# Tracing substitutions in an antibody Fv against a Paenibacillaceae protein

The target was a large polyvalent protein associated domain-containing protein from Paenibacillaceae, and the sequence used may be just one domain of it.

Target sequence: MADKRWSYNPKPVKLGATDKSRLEAAVKQAVTASPELTQRVHRVEVKAGRIYLYCLHEQFGWDDPEAQFIKPLIEGKYAEFPMARITLFDTHGDKCEAAFQRHTGQWVSLYEGNVTECLGFIEEDNQWFL

The site combined an acidic helix bearing Glu117, Glu123 and Glu124, a strand running through Leu110, Tyr111 and Glu112, and the loop residues Tyr8 and Trp128. The heavy chain lay mainly against the helix, and the light chain against the strands and loops.

Starting Fv: VH: EVQLQQSGPVLVKPGASVKISCKASGYTSSSYIMHWVRQSNGKSLEWIGRIYSKTGSTSYKHNFKDKASLTVDKSSSTAYMELHSLTSEDSAVYYCARKLFRYWGQGTTLTVSS VL: QAVVTQESALTTSPGETVTLTCRSSTGAVTEGHRANWVQEKPDHLFTGLIAGTEERFPGVPARFSGSLIGDKAALTITGAQTEDEAIYFCALMHDGLRVFGGGTKLTVL

Co-folded model of the target and the binder:
């Protein structure tokens, strides 16, 4: 029996269009079914073997009449930020990791499990996924 | 503000099975990942496995796959670990832990003695 | 069959900086091992300190920090206090599973 160890820097799986669409729909449904995730998640994106959950943060000074914003804010006051990322290492989502992004742009992996467990981890653990 | 209350100490004979409970209280999500760990000889920790409460999905360390069975009861916010075919080597303190080992139960002492 | 190794005991004094280490038998510890640090105080009182190598849980004092130093995960206590006397465990991810170290008993005299 071949015993393959987890690579500690594995590359995301390459997803075909059908698997990408299926995964995106399943994650959107899971978000909608979760009061905690629905509250925080603005957008779901599947890209390059990764699932991104985006949130909105109100920008300081959005209502300042003397401020001149170079780029438009979402709904006049928000910017979009990635709150969480799930990386897939197989097409069925059996080996995944969940990560948050530091203010420096670095992604920090906190949990390893299947895609459903990673969503559950993100849902439960609010201190990193705000 | 999550408190994990485990069932009380257990004394059994070799060959028995036992079921240890872990009930969450305080403000807590009904969707969680519960880890189970044992402490032998008052020091060594061994990870046994984990369960995702929403689906019942489990993962076990290989040496515990035939020893432990993890379940949850969503209606009571209680997770369970059943231990099978006990020997004296299974005598230990057993813990549940949540939020990636942030919160731990108080432990359940299991003594397997002839 | 990874083995995770910690110092069995360390002694420090109040106000000193002490570093506990966590080594893997399979090679260098990386961010992919997602090191956790856990504190055990008397009467089996376990509390999580660090996840994901460096990320403190809320309420954990800032004197506790996690890092990678050389080939090991490390827990550094900057300005140790008498209440920091405890056993400290690390846990590393290996093959999708958790492996705990043997624990380091820290004495603060």
């Amino acid at each position: 029996m071949a015993d393959k160890r987890w690579s500690y820097n594995p590359k995301p799986v390459k997803l075909g269009a059908t698997d990408k669409s299926r995964l995106e729909a399943a994650v959107k449904q899971a978000v909608t079914a979760s009061p905690e995730l629905t509250q925080r998640v603005h957008r779901v994106e599947v890209k390059a073997g990764r699932i991104y959950l985006y949130c909105l943060h109100e920008q300081f000074g959005w209502d300042d009449p003397e401020a001149q914003f170079i780029k438009p804010l979402i709904e006049g006051k928000y910017a979009e930020f990635p709150m969480a990322r799930i990386t897939l290492f197989d097409t069925h989502g059996d080996k995944c990791e969940a990560a948050f992004q530091r203010h420096t742009g670095q992604w920090v992996s906190l949990y390893e499990g299947n895609v459903t467990e990673c969503l559950g981890f993100i849902e439960e653990d609010n201190q990193w996924f705000l | 503000e999550v408190q994990l209350q485990q069932s009380g100490p257990v004394l059994v004979k070799p060959g028995a099975s036992v079921k240890i409970s872990c009930k969450a209280s305080g403000y807590t999500s009904s969707s969680y990942i519960m880890h189970w760990v044992r402490q032998s000889n008052g020091k060594s920790l061994e990870w046994i496995g984990r369960i995702y409460s929403k689906t019942g999905s489990t993962s076990y360390k290989h040496n515990f796959k035939d020893k432990a069975s993890l379940t949850v009861d969503k209606s009571s916010s209680t997770a369970y670990m059943e231990l099978h075919s006990l020997t004296s080597e299974d005598s230990a303190v057993y813990y549940c832990a949540r939020k990636l080992f942030r919160y731990w139960g108080q432990g359940t002492t299991l003594t397997v003695s002839s | 069959q990874a083995v995770v190794t910690q110092e069995s005991a360390l002694t420090t004094s109040p106000g000193e900086t002490v570093t506990l280490t966590c080594r893997s038998s399979t090679g260098a510890v990386t961010e992919g091992h997602r090191a956790n640090w856990v504190q055990e105080k008397p009467d089996h009182l376990f509390t999580g300190l660090i996840a994901g190598t460096e990320e403190r849980f809320p309420g954990v004092p800032a004197r506790f920090s996690g890092s990678l130093i050389g080939d090991k995960a490390a827990l550094t206590i900057t300005g140790a206090q008498t209440e920091d006397e405890a056993i400290y465990f690390c846990a590393l991810m290996h093959d999708g599973l958790r492996v705990f170290g043997g624990g380091t008993k820290l004495t603060v005299l």

H: and L: mark the binder's heavy and light chains, each numbered sequentially, and unprefixed residues belong to the target. Each mutant was built on the best design so far, called the incumbent. All structures and outcomes were computed rather than measured, and real binding may differ.

## 1. L:R34E

L:Arg34, in CDR-L1, formed salt bridges with Glu97 and Glu112, hydrogen-bonded to Ser109 and lay along Leu110 and Tyr111. The modeling suggested that L:R34E greatly loosened binding relative to the incumbent. The mutant could not be placed reliably on the target. Reversing the charge beside these glutamates probably turned attraction into repulsion.

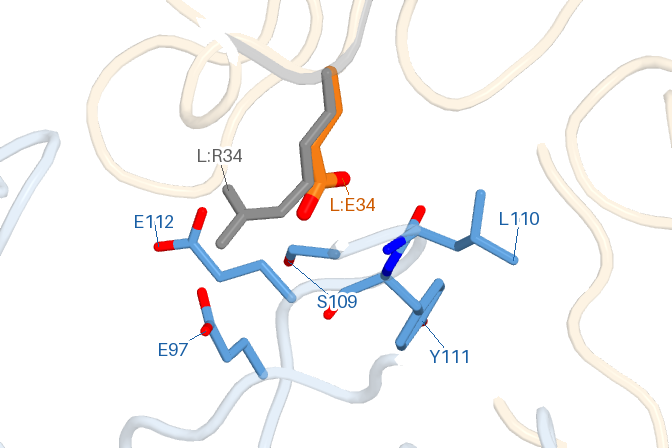
L:R34E is overlaid on the earlier pose near Glu97, Ser109 and Glu112, with the old side chain gray, the new one orange and target residues blue. Each close-up shows one of several predicted models, with close polar atoms joined by dashes; the description keeps to bonds found in a majority of the models.

## 2. H:I33V

H:Ile33, in CDR-H1, rested on Tyr111 and Phe121, while its backbone hydrogen-bonded to Glu124. In terms of predicted binding, H:I33V made the Fv far inferior to the incumbent. No dependable complex emerged. Valine is only one carbon smaller, so the aromatic patch may have needed isoleucine's full reach.

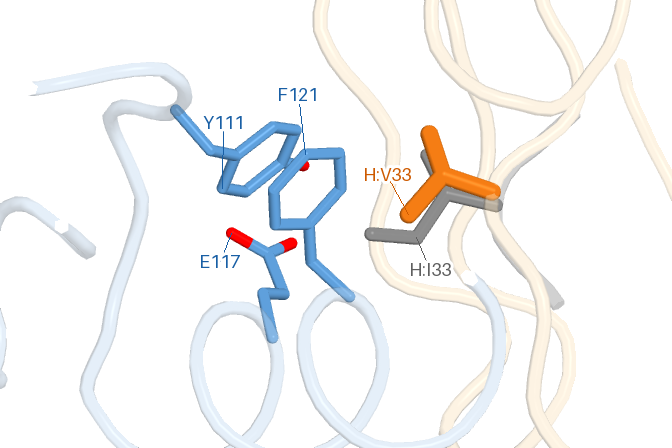
H:I33V is shown with Tyr111, Glu117 and Phe121.

## 3. H:Y32S

The neighboring H:Tyr32 leaned against Glu124. I'd call H:Y32S about neutral for predicted binding. Serine only grazed Glu124, and the hydrogen bond from H:Arg50 to Tyr111 disappeared. The ring apparently contributed little, but removing it brought no advantage, so the incumbent stayed.

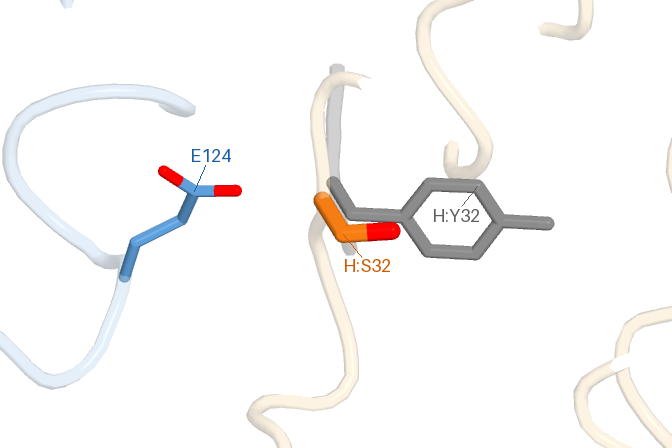
H:Y32S is shown beside Glu124.

## 4. L:A51N

L:Ala51, a framework residue just before CDR-L2, sat against Trp128. L:A51N was predicted to be strongly unfavorable for binding. The mutant's placement was uncertain. A larger, polar amide probably fitted poorly where a methyl group had met the indole ring.

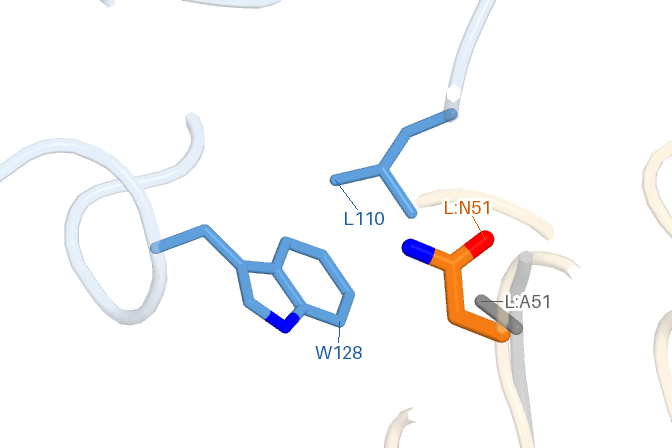
L:A51N is overlaid on the earlier pose near Leu110 and Trp128.

## 5. L:R98K

L:Arg98, in CDR-L3, made only glancing contact with Leu110. The computed verdict on L:R98K was a severely impaired binder. No trustworthy pose was found, although lysine preserved the positive charge. So slight an original contact did not explain so large an effect.

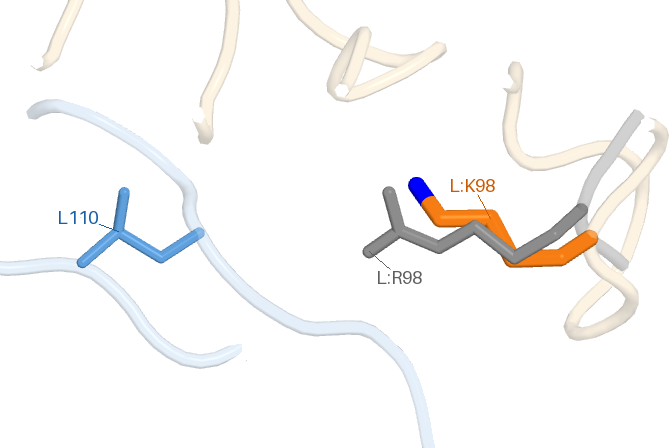
L:R98K is shown near Leu110.

## 6. H:Y52N/L:E55I

H:Tyr52, in CDR-H2, covered Thr116, Glu117 and Gly120 on the helix. L:Glu55, in CDR-L2, paired with Arg102 and touched Phe100, Val108 and Trp128. The modeling suggested that H:Y52N/L:E55I left binding much weaker than the incumbent's. The complex was poorly defined. Losing the aromatic ring, the salt bridge or both could have been responsible.

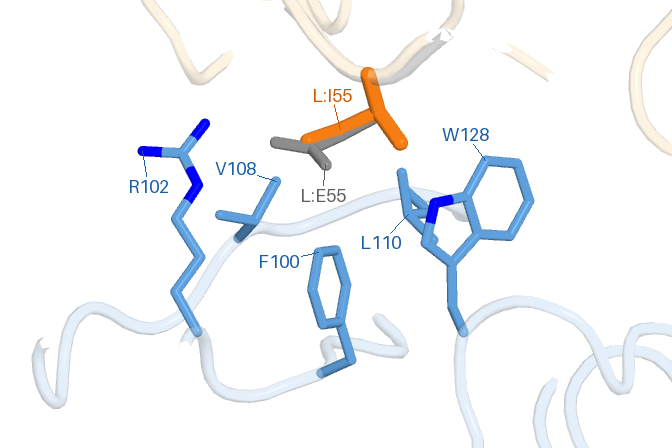
L:E55I is overlaid on the earlier pose among Phe100, Arg102, Val108 and Trp128.

## 7. L:D95N

L:Asp95, in CDR-L3, lay against Arg5 and hydrogen-bonded through its backbone to Tyr8. In predicted binding, L:D95N made the Fv far superior to the incumbent, and it was carried forward.

The asparagine merely brushed Glu112, but its surroundings shifted. Tyr8 exchanged its contact with L:His33 for one with L:Glu31 and gained a hydrogen bond from L:Arg34, while L:Met93 reached Tyr111. Glu117 lost its packing with H:Tyr52 and its hydrogen bond with H:Ser57. Asparagine resembles aspartate in shape but is uncharged, so it may have let the loop settle more comfortably near the acidic Glu112.

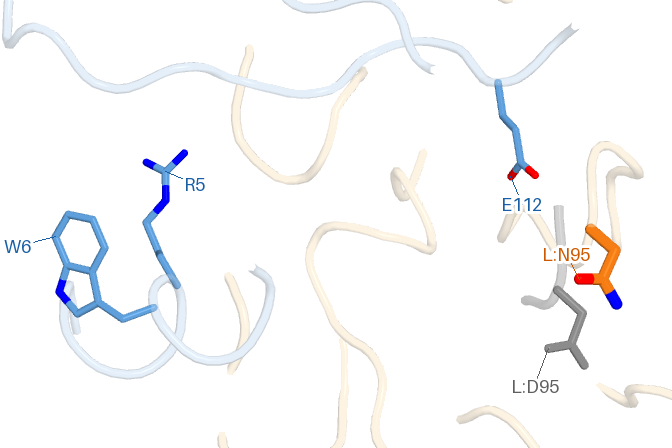
L:D95N is shown with Arg5, Trp6 and Glu112.

## 8. H:Y52F/H:K99T/L:F57L

H:Tyr52 now touched Thr116 and Gly120, H:Lys99 in CDR-H3 lay against Glu124, and L:Phe57 in CDR-L2 met Trp128. I'd call H:Y52F/H:K99T/L:F57L a heavy loser for predicted binding. The mutant had no credible pose. Shortening H:Lys99 or removing the ring beside Trp128 might have hurt, but no substitution was isolated.

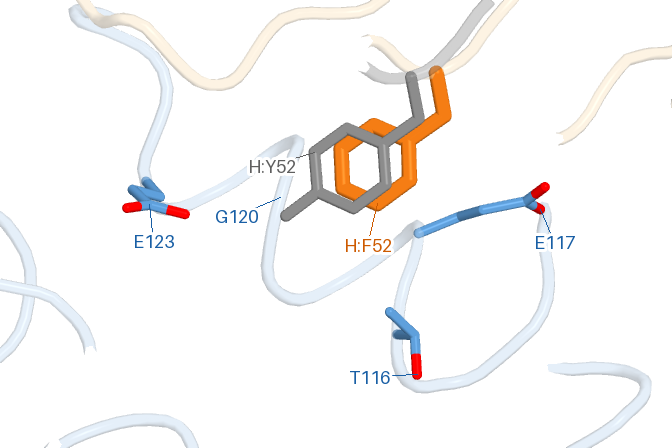
H:Y52F is shown with Thr116, Glu117, Gly120 and Glu123.

## 9. H:K99L

H:Lys99 still rested on Glu124. H:K99L was predicted to be unfavorable for binding, and the incumbent stayed. Leucine kept the Glu124 contact, but the light chain lost the L:Glu31 and L:Arg34 interactions with Tyr8 and the L:Met93 contact with Tyr111, while L:Thr30 moved against Tyr8. The cost in this background may therefore have come from a shift across the interface.

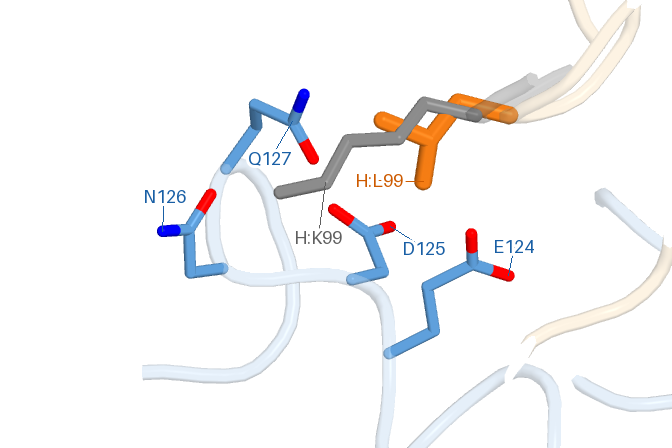
H:K99L is shown with Glu124, Asp125, Asn126 and Gln127.

## 10. H:Y32L/L:R34V

H:Tyr32 contacted Glu124, while L:Arg34 held its salt bridges and strand contacts and now also hydrogen-bonded to Tyr8. For H:Y32L/L:R34V, the computed verdict was a greatly impaired binder. No convincing complex formed. Since H:Tyr32 had already tolerated serine, the likelier cause was the valine, which offered neither arginine's charge nor its reach.

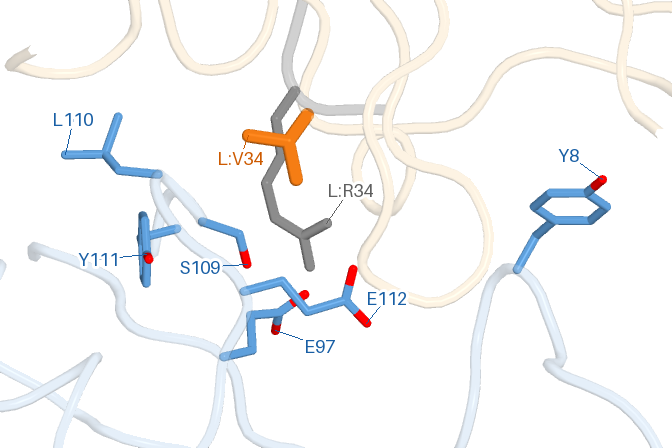
L:R34V is shown with Tyr8, Glu97, Ser109 and Glu112.

## 11. H:Y52F/L:H94Y

H:Tyr52 lay over Thr116 and Gly120, whereas L:His94 in CDR-L3 had no persistent target contact. The modeled complex suggested that H:Y52F/L:H94Y tightened binding, and the pair joined L:D95N in the incumbent.

Phenylalanine stayed against Gly120, whose lack of a side chain lets a flat ring approach the helix closely. L:Tyr94 made no lasting contact either. The tyrosine hydroxyl on the heavy chain thus seemed dispensable, but the contacts did not explain the gain or reveal which substitution supplied it.

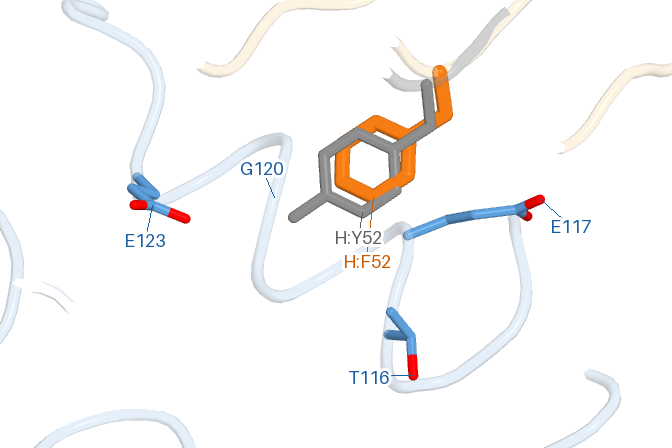
H:Y52F is shown with Thr116, Glu117, Gly120 and Glu123.

## 12. H:L100F/H:R102M/L:G32L

H:Leu100, in CDR-H3, nestled among Leu110, Phe121 and Trp128. H:Arg102 just reached Gln127, and L:Gly32 in CDR-L1 skimmed Tyr8. As modeled, H:L100F/H:R102M/L:G32L made the Fv a far poorer binder than the incumbent. Its position on the target was unresolved. Phenylalanine may have crowded the hydrophobic patch, or replacing glycine may have strained CDR-L1, and the lost charge could also have mattered.

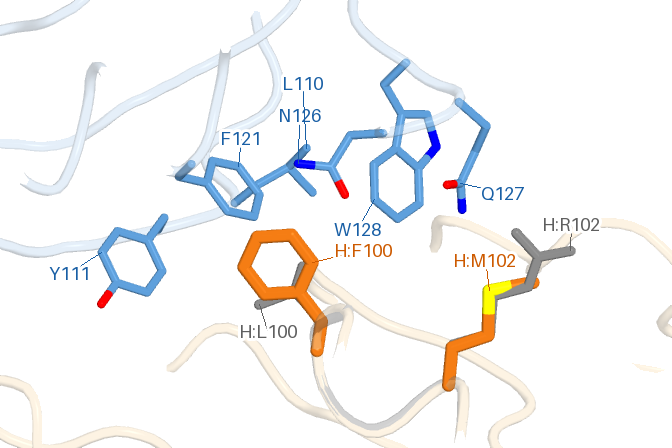
H:L100F and H:R102M are overlaid on the earlier pose near Leu110, Phe121, Gln127 and Trp128.

## 13. L:M93Q

L:Met93, in CDR-L3, lay against Glu112. I'd call L:M93Q roughly neutral for predicted binding, and the incumbent stayed. Glutamine hydrogen-bonded to the backbone of Leu110 instead. In this background, the new polar interaction perhaps just offset the lost packing.

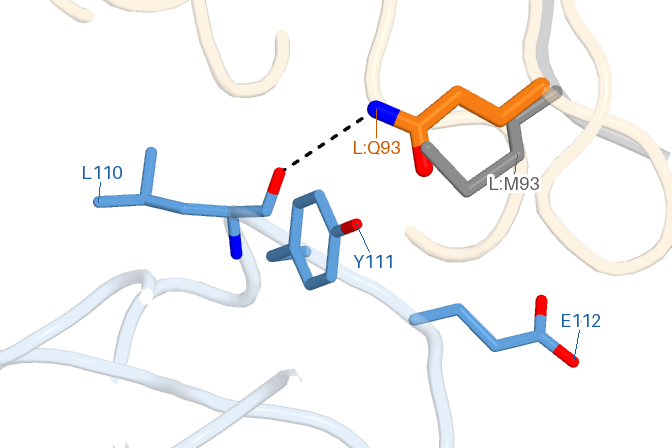
L:M93Q is shown with Leu110, Tyr111 and Glu112.

## 14. H:S31G/L:R34N/L:F57L

H:Ser31, in CDR-H1, touched Glu123, L:Arg34 retained its network around Glu97 and Glu112, and L:Phe57 contacted Gln127 and Trp128. H:S31G/L:R34N/L:F57L was predicted to be highly unfavorable for binding. No reliable pose remained. Losing the arginine's salt bridges was a plausible cause, though the other substitutions also trimmed contacting side chains.

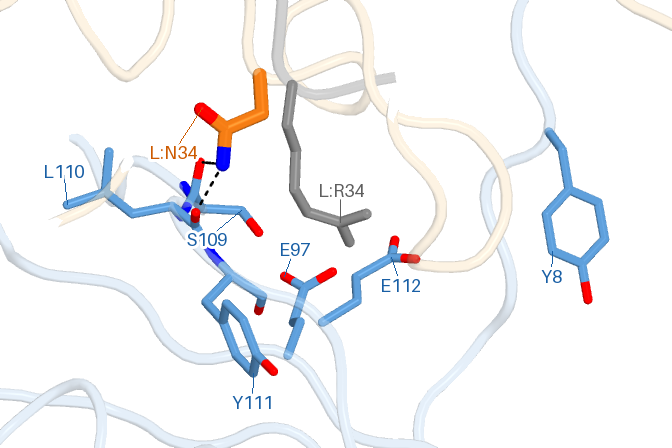
L:R34N is shown with Tyr8, Glu97, Ser109 and Glu112.

## 15. H:K99L/L:M93Q/L:R98W

H:Lys99 lay against Glu124 and hydrogen-bonded to the backbone of Asp125. L:Met93 touched Glu112, and L:Arg98 grazed Tyr111. The computed verdict on H:K99L/L:M93Q/L:R98W was an improved binder, and it became the incumbent.

H:Leu99 kept the Glu124 contact, while L:Gln93 packed against Glu112 and hydrogen-bonded to its backbone. L:Trp98 had no consistent target contact. Elsewhere, the L:Asn95 backbone bonded to Glu112, and Tyr111 gained a hydrogen bond from H:Arg50 and packing from H:Leu100. L:Arg34 lost its bond to Tyr8.

Tested singly on earlier incumbents, H:K99L had been unfavorable and L:M93Q neutral. Tryptophan may have reshaped CDR-L3 to suit them, but it was never tested alone, so the credit belonged to the combination.

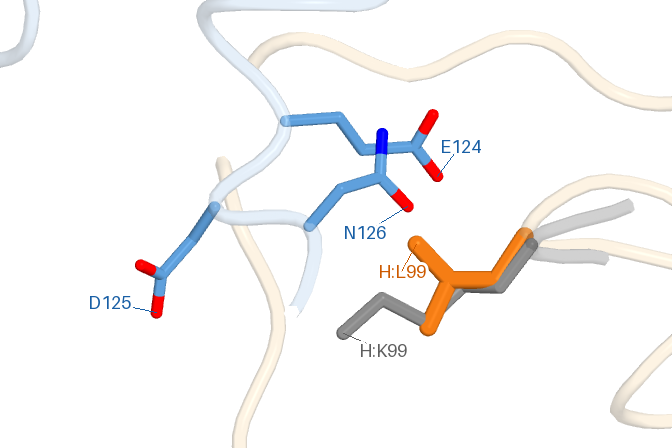
H:K99L is shown with Glu124, Asp125 and Asn126.

## 16. H:S57F/L:R34N/L:A51G

H:Ser57, in CDR-H2, lightly touched Asn114 and Glu117. L:Arg34 bridged Glu97 and Glu112 along the strand, and L:Ala51 met Trp128. The modeled complex suggested that H:S57F/L:R34N/L:A51G greatly loosened binding.

H:Phe57 only brushed Asn114. L:Asn34 kept the Ser109 hydrogen bond and Leu110 contact but formed no salt bridges, and L:Gly51 lost Trp128, just skimming Leu110. Hydrogen bonding seemingly could not replace arginine's charge, although the missing alanine methyl may have shared the blame.

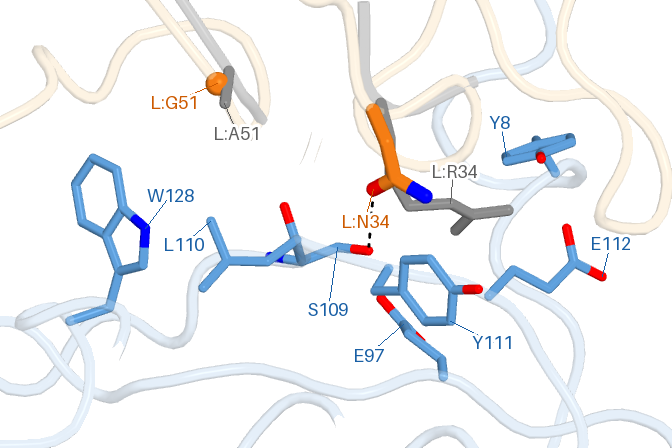
L:R34N and L:A51G are shown with Glu97, Ser109, Leu110, Glu112 and Trp128.

## 17. H:Y27R/L:G52M

H:Tyr27, in CDR-H1, made no regular target contact, while L:Gly52 in CDR-L2 sat at the edge of contact with Val108, Ser109 and Leu110. In predicted binding, H:Y27R/L:G52M left the Fv far inferior to the incumbent. The mutant could not be positioned with confidence. Methionine may have lacked room against the strand, or losing the tyrosine may have disturbed CDR-H1.

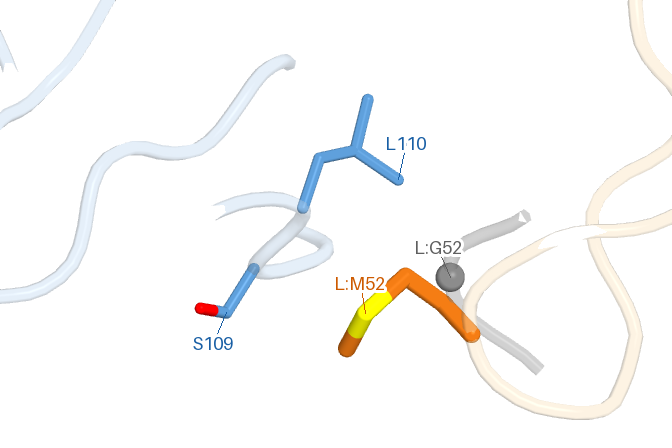
L:G52M is shown beside Ser109 and Leu110.

## The resulting design

Mutant 15 was the best overall, carrying H:Y52F/H:K99L and L:M93Q/L:H94Y/L:D95N/L:R98W. Its interface was modeled with confidence, and it was predicted to bind far better than the starting Fv.

Final Fv: VH: EVQLQQSGPVLVKPGASVKISCKASGYTSSSYIMHWVRQSNGKSLEWIGRIFSKTGSTSYKHNFKDKASLTVDKSSSTAYMELHSLTSEDSAVYYCARLLFRYWGQGTTLTVSS VL: QAVVTQESALTTSPGETVTLTCRSSTGAVTEGHRANWVQEKPDHLFTGLIAGTEERFPGVPARFSGSLIGDKAALTITGAQTEDEAIYFCALQYNGLWVFGGGTKLTVL

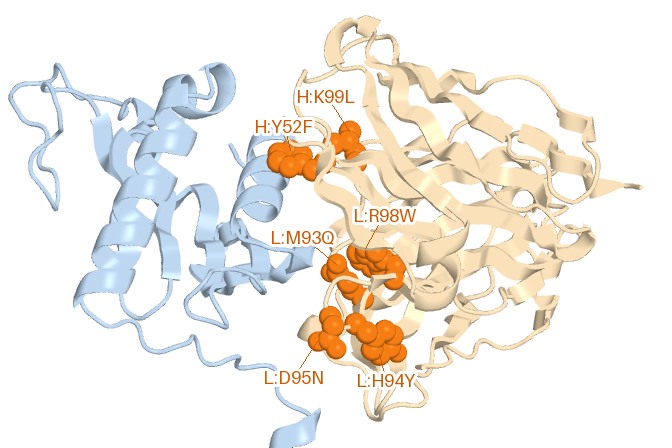
The whole final complex is shown with the target pale blue, the binder pale orange and side chains that differ from the start as orange spheres.

## What this target wanted

The predictions favored positive charge facing the target's glutamates, with the clearest evidence at L:Arg34 between Glu97 and Glu112. Every mutant that replaced it fared far worse. In the final model, H:Arg50, H:Lys54 and H:Arg98 likewise paired with Glu117, Glu123 and Glu124, while L:Glu54 and L:Glu55 met the basic Arg102, though none of these was tested alone.

The hydrophobic contacts appeared to need a close fit: H:Ile33 and H:Leu100 against Tyr111 and Phe121, the ring of H:Phe52 over Gly120, and the small L:Ala51 and aromatic L:Phe57 beside Trp128. Near Glu112, the models favored the neutral L:Asn95, which finally also hydrogen-bonded to Lys95, and accepted L:Gln93. H:Tyr32, by contrast, could shrink to serine with little effect.

The predictions argued against removing the charge of L:Arg34, shortening H:Ile33, putting asparagine in place of L:Ala51 or restoring the acid at L:95. Bulk at L:Gly32, L:Gly52 or H:Leu100 was suspect, on the evidence of combined substitutions only. At L:98, lysine was strongly disfavored while tryptophan belonged to the best combination, so even side chains that scarcely reached the target called for care.